The starting design was a nanobody modelled against an HTH marR-type domain-containing protein from Leucobacter. Its CDR1 lay along the target's C-terminal end, its framework met a helix rich in charged residues, and CDR3 reached both regions.

Target sequence: MSTSIALSVIASQAQQPVDAVLRRHGLNLRKYGALRHISASPGVSFSELARRFDITVQSMHTLVAALITADLLESAIPNPGEAAELSITEAGRSLLAQLATDIAAIDAELFGEAASPEWRALGEAVTRVTMAELYSSRD

Starting nanobody, numbered sequentially rather than by an antibody scheme: QVQLVESGGGLVQAGGSLRLSCAASGINVRGATMAWYRQDPGKQRALVARILTSGRTEYDDSVKGRFTISRDNAKNTVHLQMNSLKPEDTAVYYCNADLALDFKYYWGQGTQVTVSS

Computed backbone of the complex, before any changes:
Amino acid sequence: MSTSIALSVIASQAQQPVDAVLRRHGLNLRKYGALRHISASPGVSFSELARRFDITVQSMHTLVAALITADLLESAIPNPGEAAELSITEAGRSLLAQLATDIAAIDAELFGEAASPEWRALGEAVTRVTMAELYSSRD
Amino acid sequence: QVQLVESGGGLVQAGGSLRLSCAASGINVRGATMAWYRQDPGKQRALVARILTSGRTEYDDSVKGRFTISRDNAKNTVHLQMNSLKPEDTAVYYCNADLALDFKYYWGQGTQVTVSS
Repeated sequence: MSTSIALSVIASQAQQPVDAVLRRHGLNLRKYGALRHISASPGVSFSELARRFDITVQSMHTLVAALITADLLESAIPNPGEAAELSITEAGRSLLAQLATDIAAIDAELFGEAASPEWRALGEAVTRVTMAELYSSRD
Repeated sequence: QVQLVESGGGLVQAGGSLRLSCAASGINVRGATMAWYRQDPGKQRALVARILTSGRTEYDDSVKGRFTISRDNAKNTVHLQMNSLKPEDTAVYYCNADLALDFKYYWGQGTQVTVSS
């Protein structure tokens, strides 16, 4: 049994309920990620966002256009002669807040107190590994 | 508390070189996409170079072959080696850390690079 392959399968299983919640709001994981990135980085440009997602500008344009049509994002020119900047709308903020609650409930079901000891341990390990990769306590 | 501190900027003649450094604390540069951006007066910051968590590097076309981004995980620093500098490279350069998994972005205060003809 390859741990790397098994992890891929397990990750897919855990993602299924998140995908279902996103679909109910007309979203997928990529659109959700874009909303989260734009919320965290107000004023981000199309080209910068495409680079962060490692996709073509055309693909990012299509993705963002759908989110603007859904009134979750808006595009504005902050000063004459500057490129358009992206920002999240109030409707987009409200949706992200609802999704945070929904995803927290999914995480509680999959990895919380009612889950198997193996799934609880997996959730703790994922958090520990993620935090260790991102943050350090120097000294 | 996360902090990015740039150094190594200054005044240099065209054709010269500079090495910018970004010292990070509170985060591991290994776990972030690290980047250098430049800002011209009245304009948005523009990507110059970035290094992904995988070690893959990407460059703006205007600096390919002249600039090199590198990461030293042991010292928790990122560098931009700037060779064959041109007057059009004059800008404020910013270090950026993108922690995509936690949706966090951090910026340094910037360092001025001035290239005289």

Every structure and outcome here was computed, not measured. Mutations were always in the nanobody, and each variant was built from the baseline, the best design up to that point.

The first variant was Asn28Thr + Leu99Ile + Tyr105Asp. In CDR1, Asn28 had hydrogen-bonded along the target's Ala132 to Ser136 stretch. In CDR3, Leu99 had rested on the target's Leu134 and Tyr135, while Tyr105 had touched Ala40 and Ser41 and hydrogen-bonded to His37 and Arg52. In silico, affinity improved, and this became the baseline. Thr28 kept a backbone hydrogen bond to Leu134 and bonded to the backbone of Glu133, Ile99 retained Tyr135, and Asp105 formed a salt bridge with Arg52. That charge pairing plausibly helped, but the mutations shared the credit.

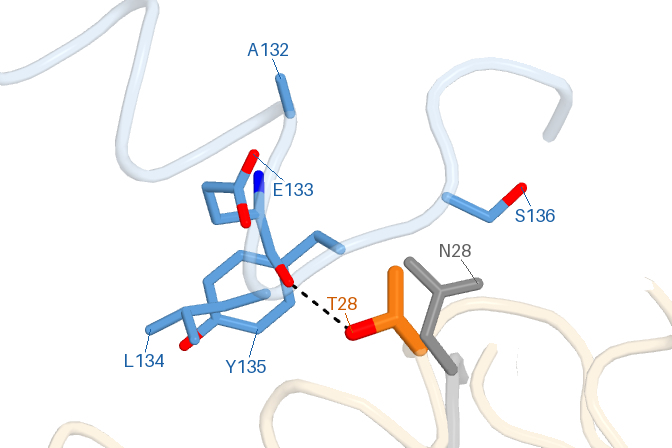
Asn28Thr beside target Ala132 to Ser136, with the old side chain gray, the new one orange and target residues blue. Dashes in these pictures mark polar contacts in a single prediction; some don't hold up in repeat predictions, and the text doesn't count them.

Next came Thr28His + Arg50Asp + Lys104Val. Thr28 had lain against the target's Leu134 and Tyr135, Arg50 in CDR2 had grazed Arg51 and Arg52, and Lys104 in CDR3 had brushed Ala40. With these in the sequence, predicted affinity was far lower. No reliable pose emerged, so the contacts could not identify a cause.

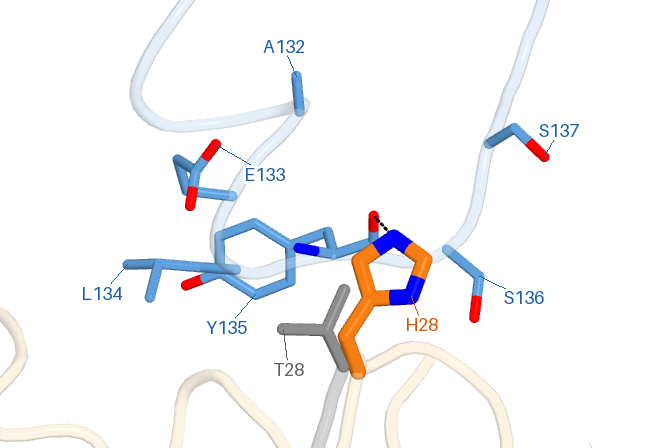
Thr28His beside target Ala132 to Ser137.

Thr28Asn + Lys104Ala + Asp105Tyr restored two starting residues and shortened the lysine near the target's Ala40. Thr28 had bonded to the backbone of Glu133, and Asp105 had paired with Arg52. The variant was predicted to be much less able to bind, and could not be placed with confidence. Losing the salt bridge may have contributed, although the starting design had found a pose without it.

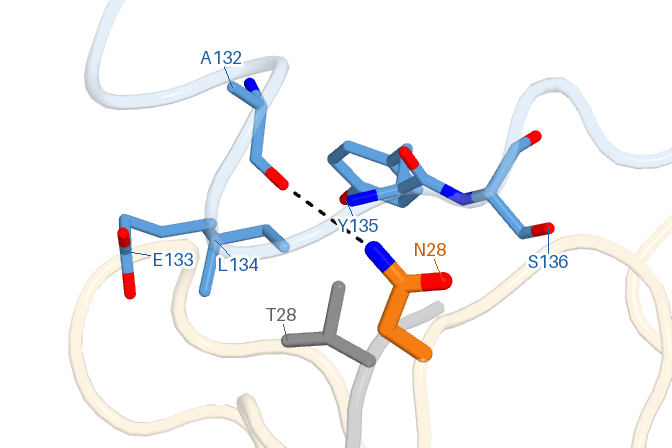
Thr28Asn beside target Ala132 to Ser136.

Gly31Asp added an acidic side chain to CDR1, where glycine had only skimmed the target's Glu133 and Leu134. This was computed to be by far the weaker binder, with no dependable pose. Aspartate may have been repelled by Glu133, or the loop may have needed glycine's small size and flexibility.

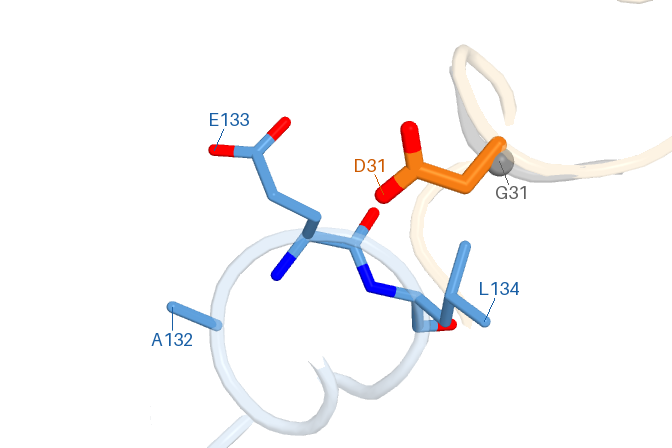
Gly31Asp overlaid on the baseline's pose, beside target Ala132, Glu133 and Leu134.

Arg50Lys exchanged one positive residue for another at the fringe of the target's Arg51 and Arg52. Afterward, predicted affinity was about the same, and the baseline stayed. Lys50 still grazed Arg51, suggesting that so light a contact did not depend on arginine's particular shape.

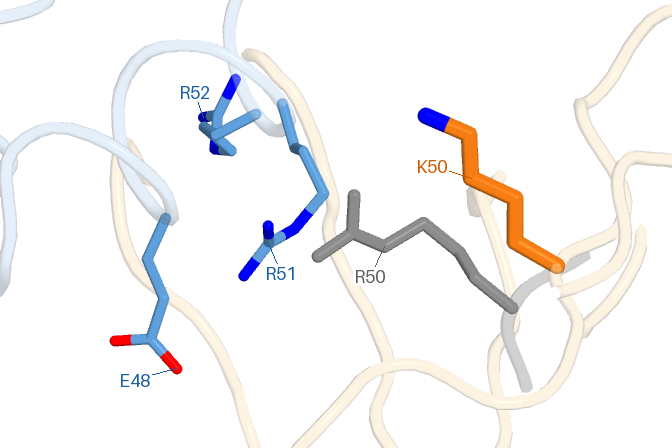
Arg50Lys beside target Glu48, Arg51 and Arg52.

Gly26Asn + Ile27Val + Leu101Ala altered CDR1 and CDR3 together. Gly26 and Ile27 had lightly touched the target around Tyr135 and Ser136, and Leu101 had leaned on Leu134. Predicted affinity diminished sharply, and the model found no convincing placement. Trimming the hydrophobic side chains could have uncovered that patch, though Asn26 might equally have been responsible.

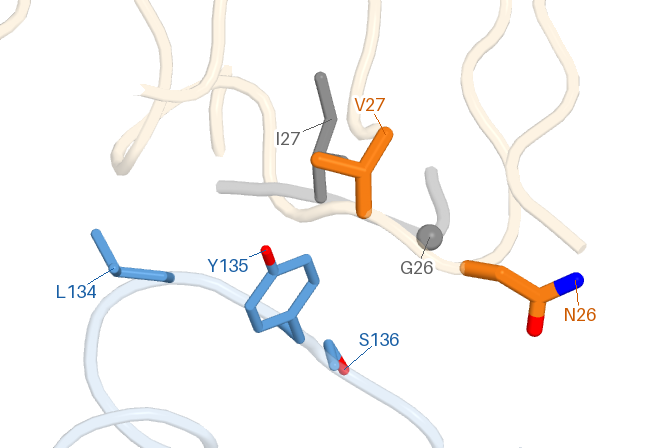
Gly26Asn + Ile27Val beside target Leu134, Tyr135 and Ser136.

Arg30Gly removed the CDR1 side chain that formed a salt bridge with the target's Glu133. In silico, affinity declined steeply, and the pose became uncertain. This single mutation suggested that the charge pair anchored CDR1, although glycine could also have loosened the loop.

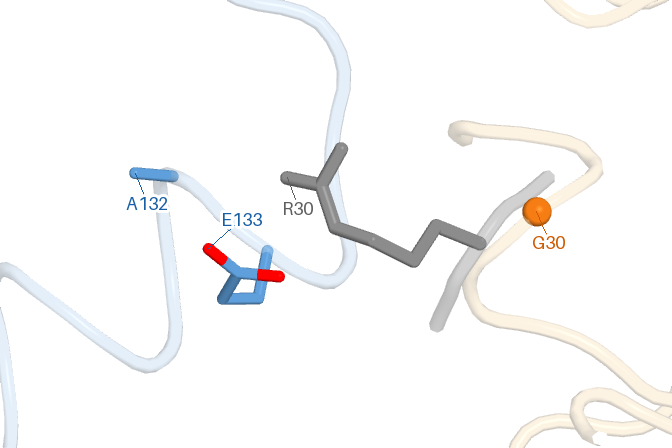
Arg30Gly beside target Ala132 and Glu133.

Gly26Ile put a branched side chain where glycine had brushed the target's Tyr135 and Ser136. Once it was in place, expected affinity was lower. Ile26 settled against Tyr135 and made a backbone hydrogen bond with Ser136, but the nanobody's Ile99 and Asp102 lost their hold on Tyr135. The new contact apparently came at the expense of more useful ones from CDR3.

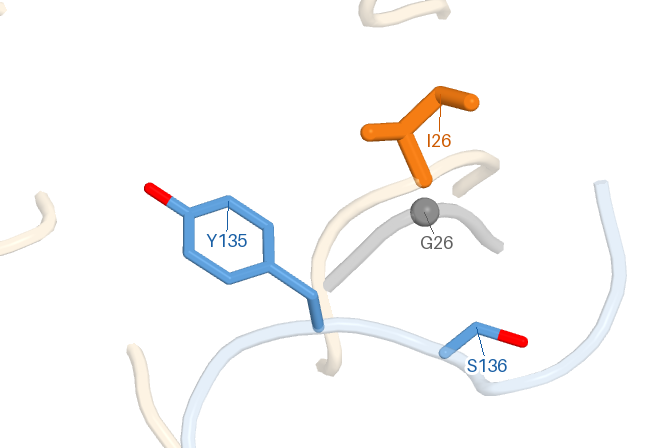
Gly26Ile beside target Tyr135 and Ser136.

Leu101Met + Asp102Glu + Phe103Tyr made conservative changes along CDR3. Leu101 had contacted the target's Leu134, Asp102 had hydrogen-bonded to Tyr135, and Phe103 had lain against Gly33 and Arg36. The model suggested that this left the nanobody less able to bind. Glu102 kept its hydrogen bond and Tyr103 added Tyr32, but Met101 moved to Thr130 and Ile99 let go of Tyr135. Poorer coverage of Leu134 and Tyr135 was a plausible explanation.

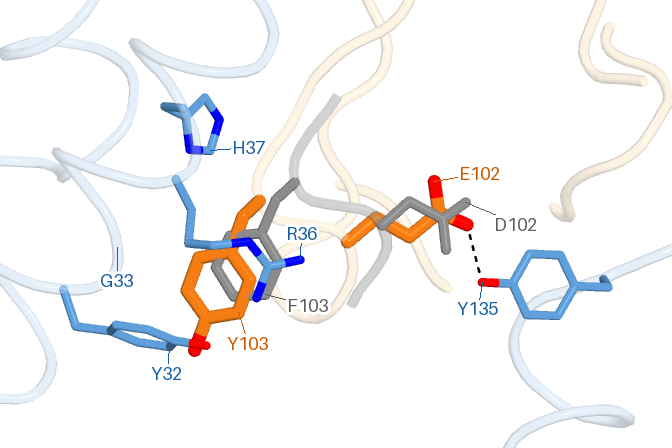
Asp102Glu + Phe103Tyr beside target Tyr32, Gly33, Arg36, His37 and Tyr135.

Phe103Asp replaced the aromatic ring beside the target's Gly33 and Arg36 with a small acid. It was predicted to be the stronger binder and became the baseline. Asp103 formed a salt bridge with Arg36, and its backbone hydrogen-bonded to His37. Elsewhere in the nanobody, framework Tyr37 gained a hydrogen bond to the target's Arg51, and the backbone of Ala100 gained one to Arg52. Matching the arginine's charge seemed to serve better than covering it with a ring.

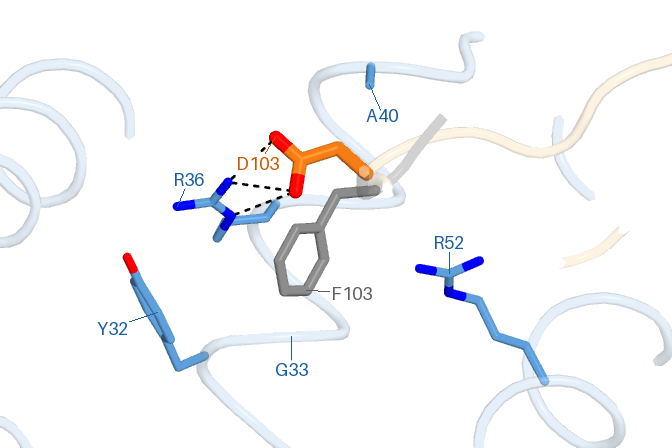
Phe103Asp beside target Tyr32, Gly33, Arg36, Ala40 and Arg52.

In Ile27Tyr + Thr28Asn + Lys104Tyr, the outgoing Ile27 had touched the target's Tyr135, Thr28 had run along Glu133 to Ser136, and Lys104 had skirted His37, Ala40 and Ser41. After these mutations, computed affinity was lower. Tyr27 reached Leu134, Asn28 bonded to Ser136, and Tyr104 rested on Ala40. However, Leu101 lost Leu134, Asp102 lost its hydrogen bond to Tyr135, and Asp105 came close to the target's like-charged Glu48. The added bulk may have unseated CDR3.

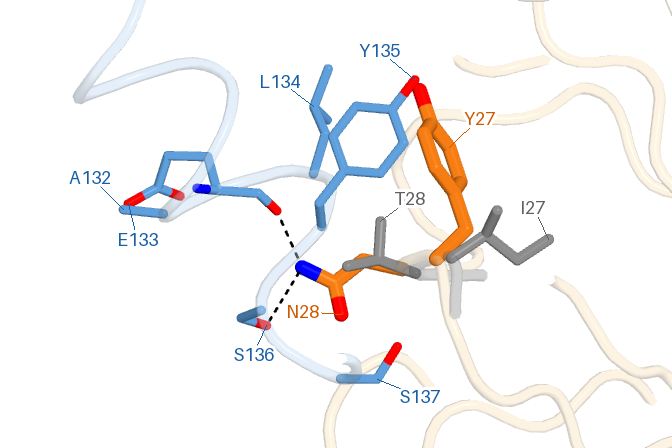
Ile27Tyr + Thr28Asn beside target Ala132 to Ser137.

Gly26His + Thr28Ile + Leu101Val changed a glycine grazing the target's Tyr135, the threonine bonded to Glu133, and the leucine against Leu134. Modelled affinity diminished relative to the baseline. His26 hydrogen-bonded to Ser136 and Asp139, Ile28 lay along Glu133 to Ser136, and Val101 still reached Leu134. Yet Ala100 lost its bond to Arg52, and Asp102 no longer nestled against Tyr135. Again, gains in CDR1 seemed not to repay losses in CDR3.

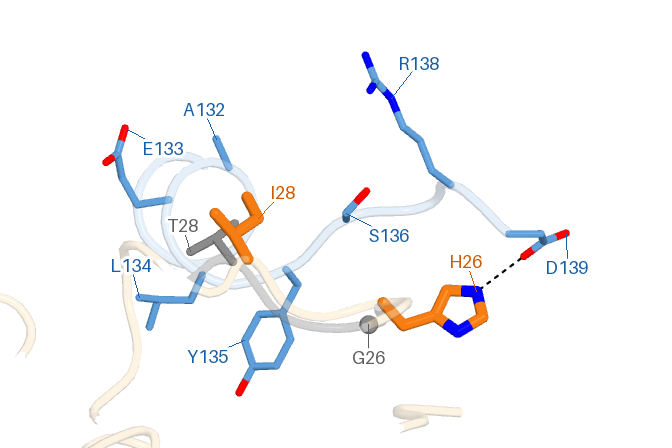
Gly26His + Thr28Ile beside target Ala132 to Ser136, Arg138 and Asp139.

Thr28Ile alone removed the hydroxyl that had hydrogen-bonded to the backbone of the target's Glu133. In silico, affinity was on par with the baseline, which was kept. Ile28 preserved the backbone bond to Leu134 and lay against Glu133, Leu134 and Tyr135, while Ile27 slipped off Tyr135. The hydroxyl thus appeared dispensable, pointing to His26 or Val101 as the likelier trouble in the preceding variant.

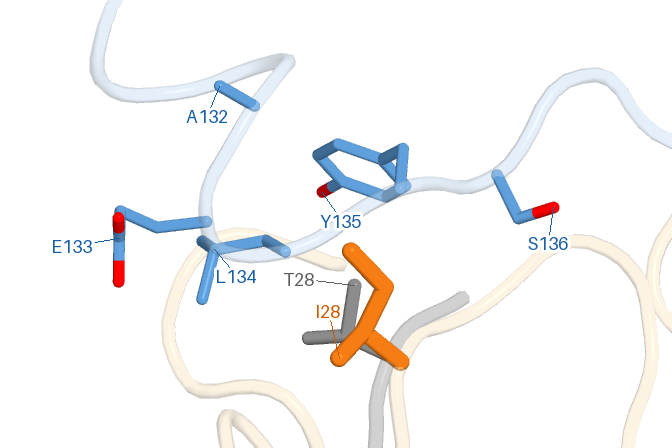
Thr28Ile beside target Ala132 to Ser136.

Asp102Gln lengthened and neutralized a residue that had hydrogen-bonded to the target's Tyr135 and, through its backbone, to Arg52. With glutamine there, predicted affinity was much lower, and no trustworthy pose remained. Since the equally long glutamate had kept the Tyr135 contacts in an earlier variant, the lost charge was a likelier cause than length.

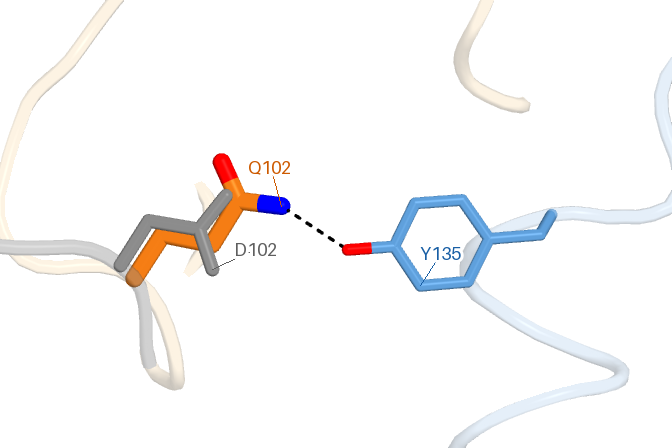
Asp102Gln beside target Tyr135.

Leu101Arg introduced a positive charge where leucine had rested on the target's Leu134. The variant was computed to be far less able to bind, and its position was unresolved. A long, charged side chain probably suited this hydrophobic contact poorly.

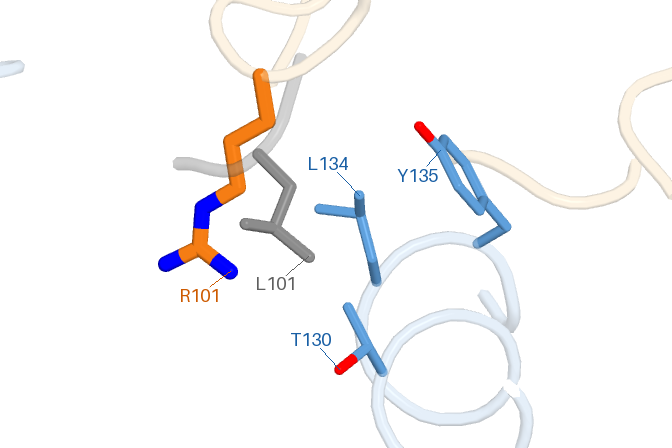
Leu101Arg beside target Thr130, Leu134 and Tyr135.

The best design overall therefore carried Asn28Thr + Leu99Ile + Phe103Asp + Tyr105Asp. It was predicted to bind far better than the starting nanobody, with moderate confidence in the modelled interface.

Final sequence: QVQLVESGGGLVQAGGSLRLSCAASGITVRGATMAWYRQDPGKQRALVARILTSGRTEYDDSVKGRFTISRDNAKNTVHLQMNSLKPEDTAVYYCNADIALDDKDYWGQGTQVTVSS

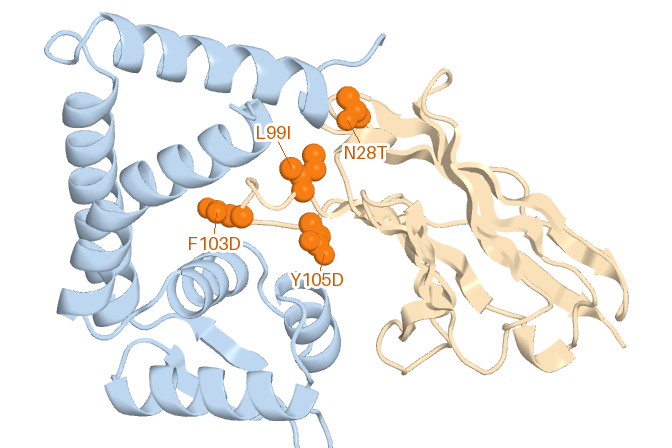
The final complex, with the target pale blue, the nanobody pale orange and side chains that differ from the start as orange spheres.

For this target, the predictions favored complementary charges beside a hydrophobic patch. The target's Arg36 was best met by the nanobody's Asp103, Arg52 by Asp98 and Asp105, and Glu133 by Arg30. Its Leu134 and Tyr135 were covered by the nanobody's aliphatic Ile27, Ile99 and Leu101, with an acid at 102 hydrogen-bonding to Tyr135. Position 28 accepted threonine or isoleucine, both keeping the backbone bond to Leu134. In the framework, Tyr37 and Leu47 supported the contact with the target's Arg51, and nearby CDR2 position 50 took arginine or lysine.

The predictions also favored keeping glycine at 26 and 31. They argued against an acid at 31, arginine at 101, removing the charge at 30 or 102, and extra CDR1 bulk that won contacts of its own while CDR3 lost its grip on Leu134 and Tyr135.